Side-chain substitutions in a minibinder against a Thermoprotei HEPN domain-containing protein

A phenylalanine projecting from a helix marked the modelled binding site on the target, a HEPN domain-containing protein from Thermoprotei. Leucines and another phenylalanine extended it into a nonpolar patch, bordered by polar and basic side chains. All structures and effects reported here were computed, and they remain predictions untested by experiment.

Target sequence: MSGEYVVRLKRRALKFLETSEKSDDPDLSTFLAEQAIQLYVKGVYYEIVGEKIRGHGIRSLLGSLSRELERNGIKHDELDRFVRERRDLLVDLEEAYTESRYGEGDYTEDKSRVFISLAKETIELLKEVERNAMD

Starting binder sequence: SLEEFLKLLDDDDDDDFIKDLLEFFKPFSKNGGPSTAKSYIKFFLELFKDLGFSDDEIKKIEKIFEEVIQS

Structure prediction before any mutation:
Amino acid sequence: MSGEYVVRLKRRALKFLETSEKSDDPDLSTFLAEQAIQLYVKGVYYEIVGEKIRGHGIRSLLGSLSRELERNGIKHDELDRFVRERRDLLVDLEEAYTESRYGEGDYTEDKSRVFISLAKETIELLKEVERNAMD
Amino acid sequence: SLEEFLKLLDDDDDDDFIKDLLEFFKPFSKNGGPSTAKSYIKFFLELFKDLGFSDDEIKKIEKIFEEVIQS
């Protein structure tokens, strides 16, 4: 039951990421990349903590995950460093969700590709966090 | 309507996703043309099919999306 839920969230997240890569529409690519991160971190959070987490803020979700890793004595320094080092990009992506919905932002194809790359990096980090937690 | 759609998904993360999706549509229902919003609806319905939603679920989702862009 719970394993099926986690697998479903991760599968959907990866489908959104793949779709974001294939799309020619920067607004759509950005939205899907952002949603891919949200779903994947929610899946990993449920897997490690055993509770569902709500929210739309990528940094808030990653921060909540980091605090739970700390509480359980699980390695979290790489997650904390990732969030700190990519703070401006993560803020930009969070704001892109809010502001780009008017279609008036400067979301070029180049910018959406940066966000897709960020989503890939974030999901690879989350896979590593998951592996470390299962030790 | 929207409330019925959320009950169909019956998942907390689905609620967050649908709220985000509705915000994504908002500029097109207010300032954009209906054809732009309809194009995005078609895209997401195909994506939901790829995710394994049934034809009946797709028809319900399409109806709800169309109601949202009309409001």

The 71-residue binder engaged the site mainly through its second and third helices. Its Phe17, Leu21, Phe24 and Phe44 gathered around target Phe31, while its Phe43, Leu47 and Leu51 extended the contact toward target Lys15 and Phe16. A run of binder aspartates faced target Arg8, Arg12, Lys42 and Arg54. Each mutant was made from, and compared with, the best design at that point, termed the template. All substitutions were in the binder.

When asparagine was introduced in place of Asp20, glutamate in place of Pro27 and phenylalanine in place of Leu47, the prediction was much looser binding. In the template, Asp20 had hydrogen-bonded to target Gln35, Gln38, His56 and Tyr97, Pro27 had rested on target Arg101, and Leu47 had lain against target Lys15 and Phe16. The mutant could not be placed reliably, so the cause remained unclear.

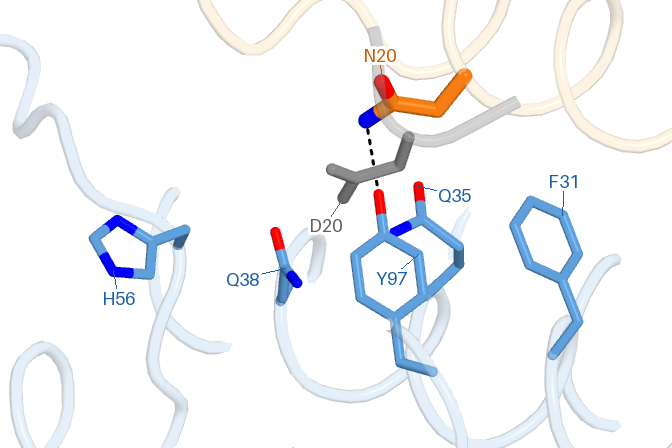
Asparagine in place of Asp20 near target Phe31, Gln35, His56 and Tyr97, with the old side chain gray, the new one orange and target residues blue. Throughout, dashed lines are the polar contacts of just the one model drawn; some don't hold up in repeat predictions, and the text doesn't count them.

Lysine in place of Asn31 and tyrosine in place of Phe53, applied to the same template, yielded a predicted looser binder. Lys31 gained a hydrogen bond to the backbone of target Gly105, and either ring at loop position 53 only grazed target Arg12. Elsewhere, binder Asp16 lost its salt bridge to target Lys42 and its contacts with target Arg54 and Gly55, which may have outweighed the gain.

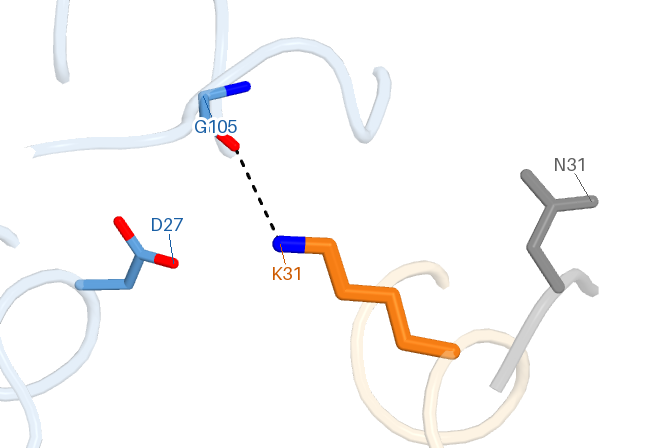
Lysine in place of Asn31 near target Asp27 and Gly105, with the old binder laid onto the new pose.

A further mutant carried glutamine in place of Glu23, asparagine in place of Tyr40 and alanine in place of Phe44; computed binding was greatly diminished. No dependable complex emerged. Glu23 had paired with target Arg101, Tyr40 had hydrogen-bonded to target Asp25, and the two third-helix rings had covered target Leu28, with Phe44 also reaching target Phe31. The smaller replacements probably left this nonpolar surface poorly covered.

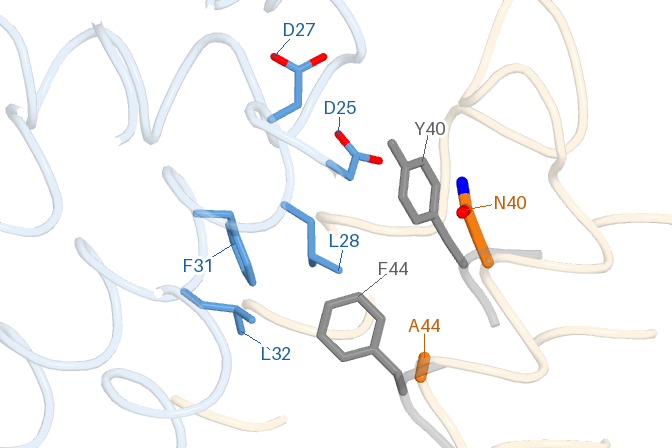
Asparagine in place of Tyr40 and alanine in place of Phe44, near target Asp25, Leu28 and Phe31.

The effect of glutamate in place of Pro27 and phenylalanine in place of Leu47 was predicted to be weaker binding. The original residues had met target Arg101 and target Lys15 and Phe16, respectively, but the new arrangement was too uncertain to interpret. The pair was thus unfavorable in this template even with binder Asp20 intact.

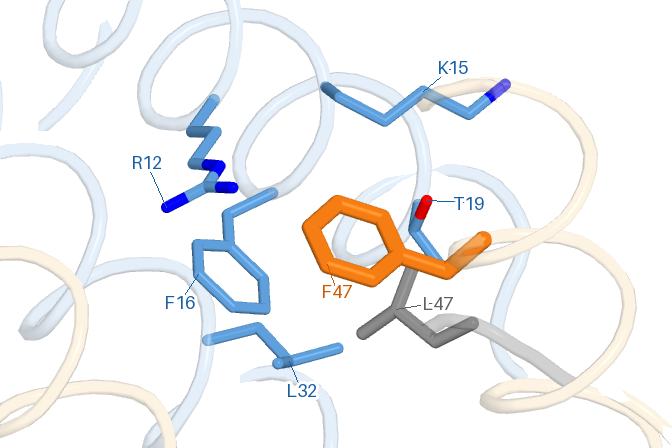
Phenylalanine in place of Leu47, near target Lys15, Phe16, Thr19 and Leu32.

As for asparagine in place of Asp20, threonine in place of Leu21 and lysine in place of Asn31, the binder was predicted to end up binding better. Asn20 kept only the hydrogen bond to target Tyr97, Thr21 scarcely reached target Phe31, and Lys31 bonded to the backbone of target Gly103. Asp20 had sat close to target Glu34, so a neutral amide may have relieved repulsion, although its contribution was not isolated. This mutant became the template.

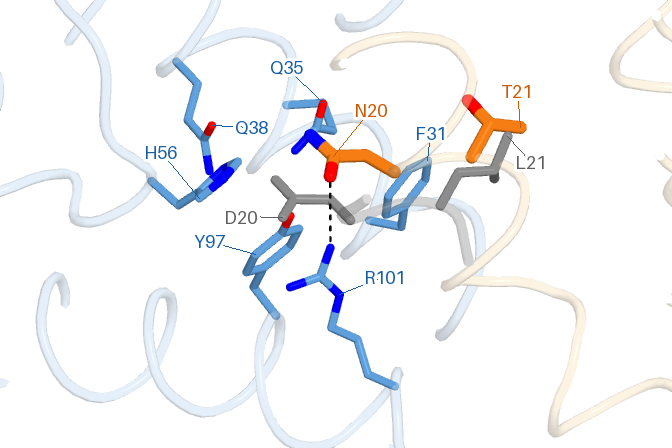
Asparagine in place of Asp20 and threonine in place of Leu21, near target Phe31, Gln35 and Tyr97.

Our calculations indicated that proline in place of Asp13 and phenylalanine in place of Leu47 favored complex formation. Pro13 gave up a hydrogen bond to target Tyr5 and a salt bridge to target Lys52. Phe47 retained the leucine's contacts with target Lys15 and Phe16 and also reached target Thr19 and Leu32. The larger ring plausibly filled this surface better, but it had also appeared in two unfavorable mutants, so any benefit seemed to depend on the surrounding sequence. Both substitutions were carried forward.

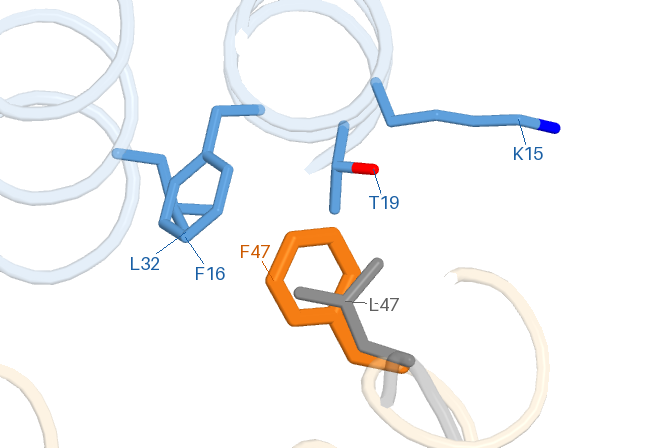
Phenylalanine in place of Leu47, with target Lys15, Phe16, Thr19 and Leu32.

On introducing tyrosine in place of Asp16 and methionine in place of Phe24, we saw far looser modelled binding. Asp16 had formed a salt bridge with target Lys42 and a hydrogen bond with target His56, while Phe24 had lain across target Asp27, Leu28 and Phe31. Losing either the charge or the flat ring could have mattered, but there was no trustworthy complex to inspect.

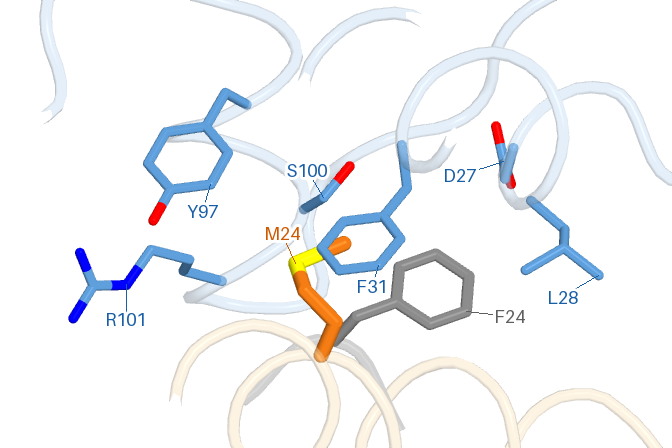
Methionine in place of Phe24, near target Asp27, Leu28 and Phe31.

Proline in place of Glu23, histidine in place of Phe28 and alanine in place of Tyr40 yielded a binder expected to be much looser, with no well-defined orientation. Glu23 had paired with target Arg101, Phe28 had contacted target Asp27, Ser100, Gly103 and Gly105, and Tyr40 had engaged target Asp25 and Leu28. Proline lacks a backbone amide hydrogen, and here, unlike at position 13 near the start of the helix, it may have broken helical hydrogen bonding.

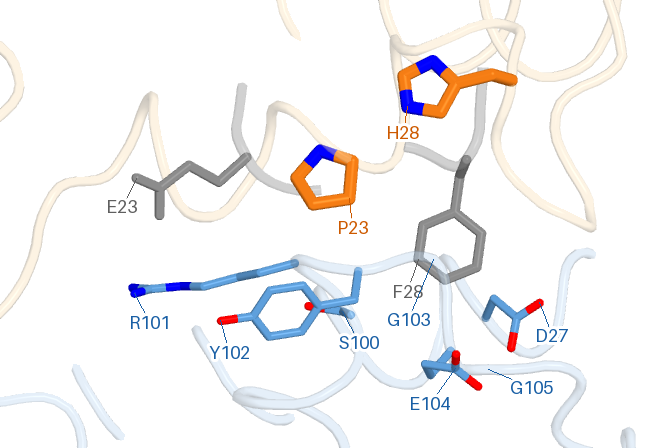
Proline in place of Glu23 and histidine in place of Phe28 near target Asp27, Ser100 and Arg101, with the mutant laid onto the earlier design's pose.

Another mutant had tyrosine in place of Glu23 and isoleucine in place of both Phe24 and Phe47; predicted binding fell sharply. Its placement was uncertain. Isoleucine branches close to the backbone and is shorter than phenylalanine, so it may have been unable to cover target Leu28 and Phe31 from position 24, or target Thr19 and Leu32 from position 47. The charge facing target Arg101 was also removed.

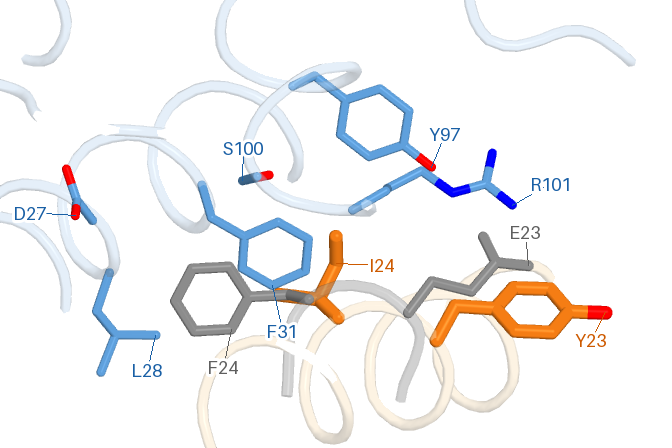
Isoleucine in place of Phe24 and tyrosine in place of Glu23, near target Leu28, Phe31 and Arg101.

The effect of glutamate in place of both Pro27 and Phe28, with alanine in place of Phe47, was expected to be much weaker binding. Glu27 only brushed target Ser100, whereas proline had rested on target Arg101, Tyr102 and Gly103. Glu28 brought a negative charge beside target Asp27, and Ala47 retained contact with target Lys15 alone. Binder Asn20 and Thr21 also withdrew from target Phe31. Repulsion and lost packing probably both contributed.

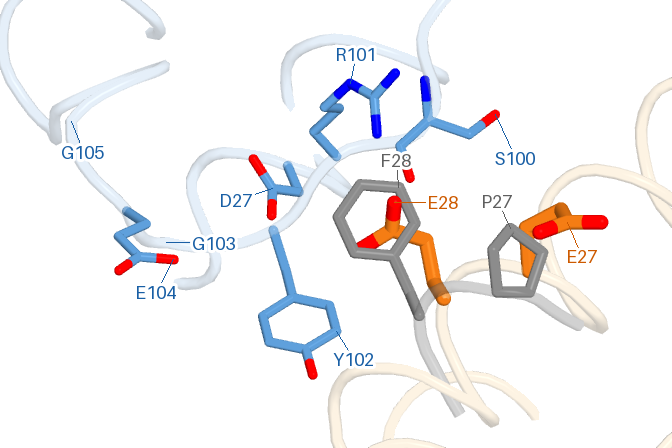
Glutamate in place of both Phe28 and Pro27, near target Asp27, Ser100, Arg101 and Gly103.

With glutamate in place of Asp14, tyrosine in place of Phe24 and lysine in place of Phe28, the design ended up binding far worse in the model. Glu14 lost the aspartate's salt bridges to target Arg8 and Arg12, and Tyr24 left target Leu28 and Phe31. The binder shifted, bringing its Phe5 onto target Arg12, Phe16 and Leu39. A new salt bridge from Lys28 to target Asp27 apparently did not compensate.

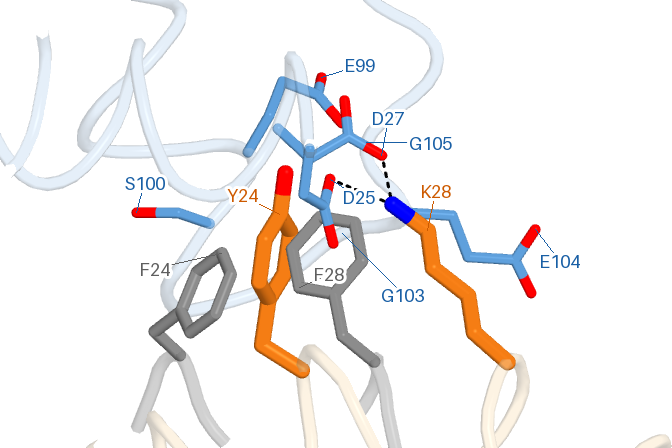
Tyrosine in place of Phe24 and lysine in place of Phe28, near target Asp27 and Ser100.

Calculations indicated that glutamate in place of Asp10, valine in place of Asp11 and tyrosine in place of Phe47 strongly disfavored complex formation. The two loop aspartates had made little or no contact in the template. One possible cause was therefore the added hydroxyl at position 47, which would be costly to bury near target Phe16 and Leu32, but no reliable structure was available to support this.

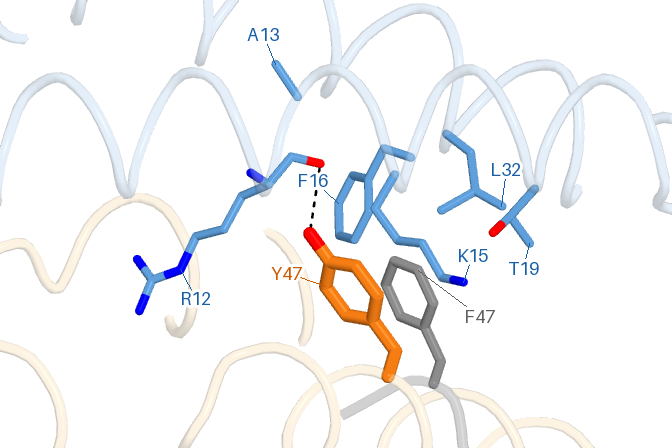
Tyrosine in place of Phe47, near target Lys15, Phe16, Thr19 and Leu32.

When leucine was introduced in place of Glu23, methionine in place of Phe43 and glycine in place of Phe53, much looser binding was predicted, without a settled geometry. Leucine could not form the salt bridge to target Arg101, and flexible methionine may have been a poor substitute for the ring against target Thr19, Leu28 and Leu32. Phe53 had hardly met the target, although glycine might have loosened the binder's own fold.

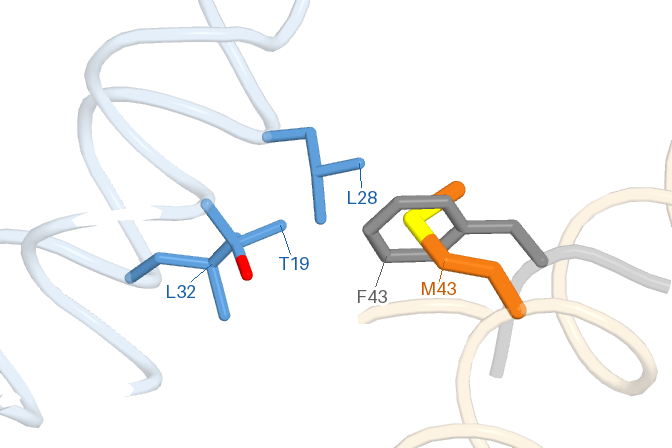
Methionine in place of Phe43, near target Thr19, Leu28 and Leu32.

Valine in place of Asn20, arginine in place of Phe47 and glutamine in place of Asp50 yielded a far looser binder in the calculations. In this template, Asn20 had touched target Phe31 and hydrogen-bonded to target Gln35 and Tyr97, and Asp50 had paired with target Lys15. The new contacts could not be established. However, valine has no hydrogen-bonding side chain, and arginine would presumably have put a positive charge on a largely nonpolar patch beside target Lys15.

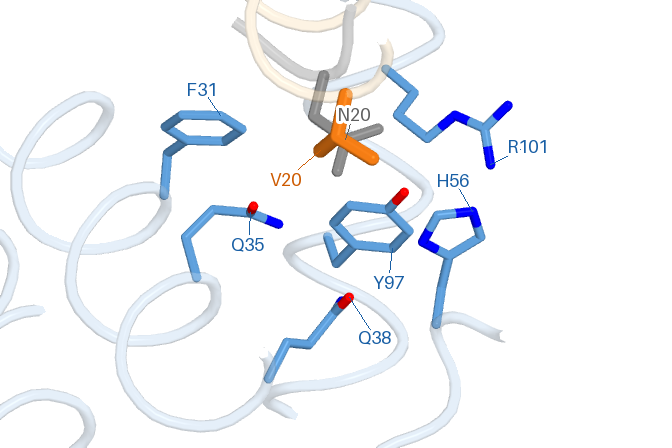
Valine in place of Asn20, near target Phe31, Gln35 and Tyr97.

The next mutant bore glutamine in place of Asp16 and asparagine in place of Phe43; modelled binding was severely diminished. The former removed the charge paired with target Lys42, and the latter put a small polar group where a ring had covered target Thr19, Leu28 and Leu32. Without a credible complex, their effects could not be separated.

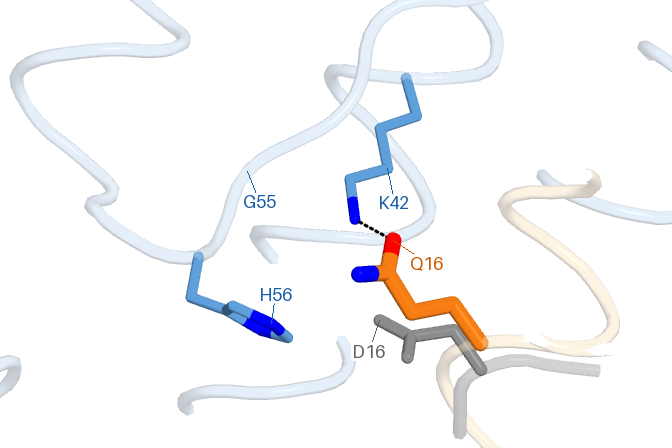
Glutamine in place of Asp16, near target Lys42, Gly55 and His56.

The predicted effect of methionine in place of Asp12, tyrosine in place of Phe24 and leucine in place of Phe28 was that binding became much weaker. Position 12 had no persistent contact before or after. Tyr24 hydrogen-bonded to the backbone of target Asp27 and met target Phe31, Tyr97 and Ser100, but left target Leu28. The new leucine touched only target Asp27, and binder Lys31 lost its bond to target Gly103. Both tyrosine mutants at position 24 thus lost its contact with target Leu28, suggesting that the hydroxyl redirected the ring.

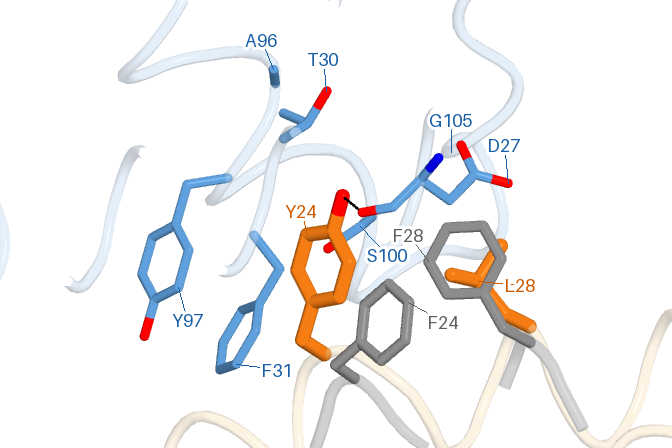
Tyrosine in place of Phe24 and leucine in place of Phe28, near target Asp27, Phe31, Tyr97 and Ser100.

As for leucine in place of Asp16, lysine in place of Glu23 and methionine in place of Leu51, the design was computed to bind far worse. Met51 preserved the contacts with target Arg12 and Lys15. By contrast, the salt bridges to target Lys42 and Arg101 disappeared, and binder Asn20 and Thr21 lost their packing against target Phe31. Removal of the two acids seemed the likelier cause.

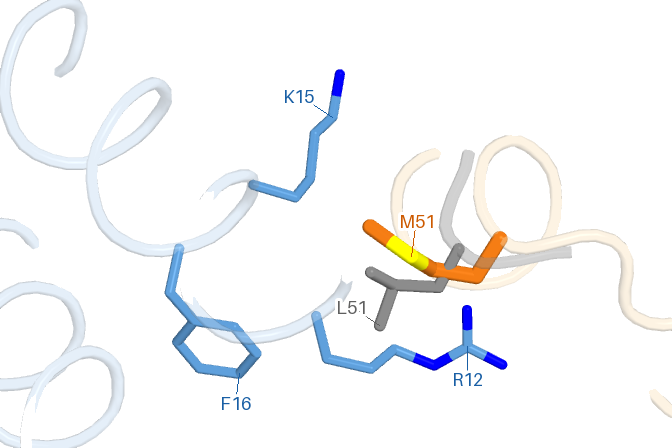
Methionine in place of Leu51, near target Arg12, Lys15 and Phe16.

Our calculations indicated that glutamate in place of both Pro13 and Pro27, with methionine in place of Phe28, favored complex formation. Whereas Pro13 had only skimmed the target, Glu13 lay along target Leu9 and Leu39 and formed a salt bridge with target Lys42. Binder Asp11 and Asp12 gained salt bridges to target Arg8 and Arg54, respectively. Glu27 met target Ser100 and Met28 met target Asp27 and Tyr102, while the salt bridge from binder Glu23 and the hydrogen bond from binder Lys31 were lost. Because Glu27 had otherwise occurred only in unfavorable mutants, the gains around Glu13 offered a plausible, though unisolated, explanation. All three substitutions were kept.

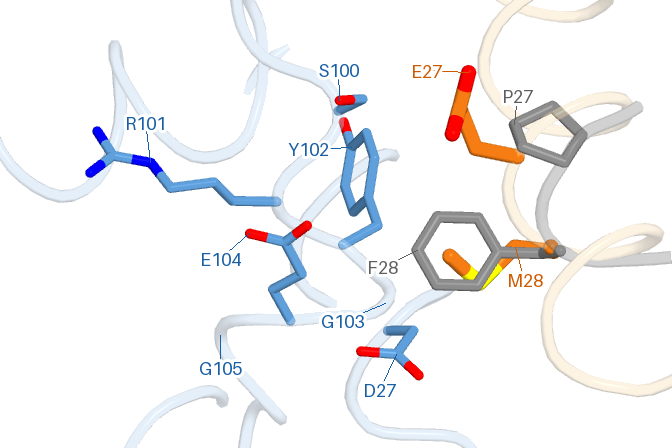
Methionine in place of Phe28 and glutamate in place of Pro27, near target Asp27, Ser100 and Tyr102.

This mutant was the best design overall and was predicted to bind far better than the starting binder, from which it differed by carrying Glu13, Asn20, Thr21, Glu27, Met28, Lys31 and Phe47.

Final binder sequence: SLEEFLKLLDDDEDDDFIKNTLEFFKEMSKKGGPSTAKSYIKFFLEFFKDLGFSDDEIKKIEKIFEEVIQS

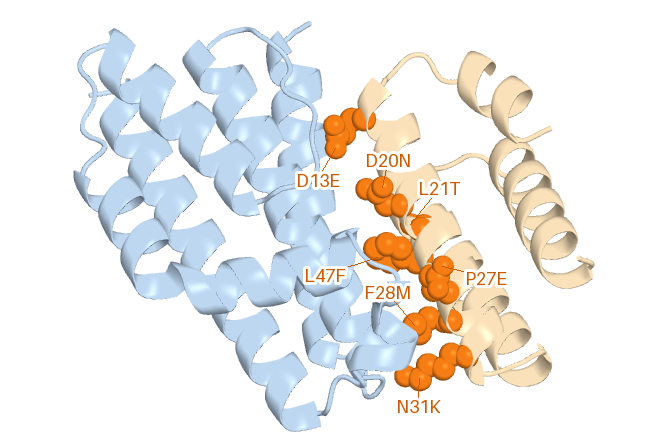
The whole final complex, with the target pale blue, the binder pale orange and the side chains that differ from the start as orange spheres.

Taken together, the predictions favored an aromatic core flanked by acidic residues, although every mutant combined substitutions and individual preferences remained inferences. The core comprised binder Phe24 and Phe44 on target Leu28 and Phe31, binder Phe43 and Phe47 on target Thr19 and Leu32, and binder Phe17 and Leu51 on target Phe16, with binder Tyr40 hydrogen-bonding to target Asp25. Acids at binder positions 11 to 14 and 16 complemented target Arg8, Arg12, Lys42 and Arg54. A neutral amide at position 20 suited target Gln35 and Tyr97, and position 28 accommodated phenylalanine or methionine. The predictions disfavored mutants that shrank the core rings or added hydroxyls or charge to them, removed the charge of Asp16, put proline in the middle of the second helix, or placed a charged side chain at position 28.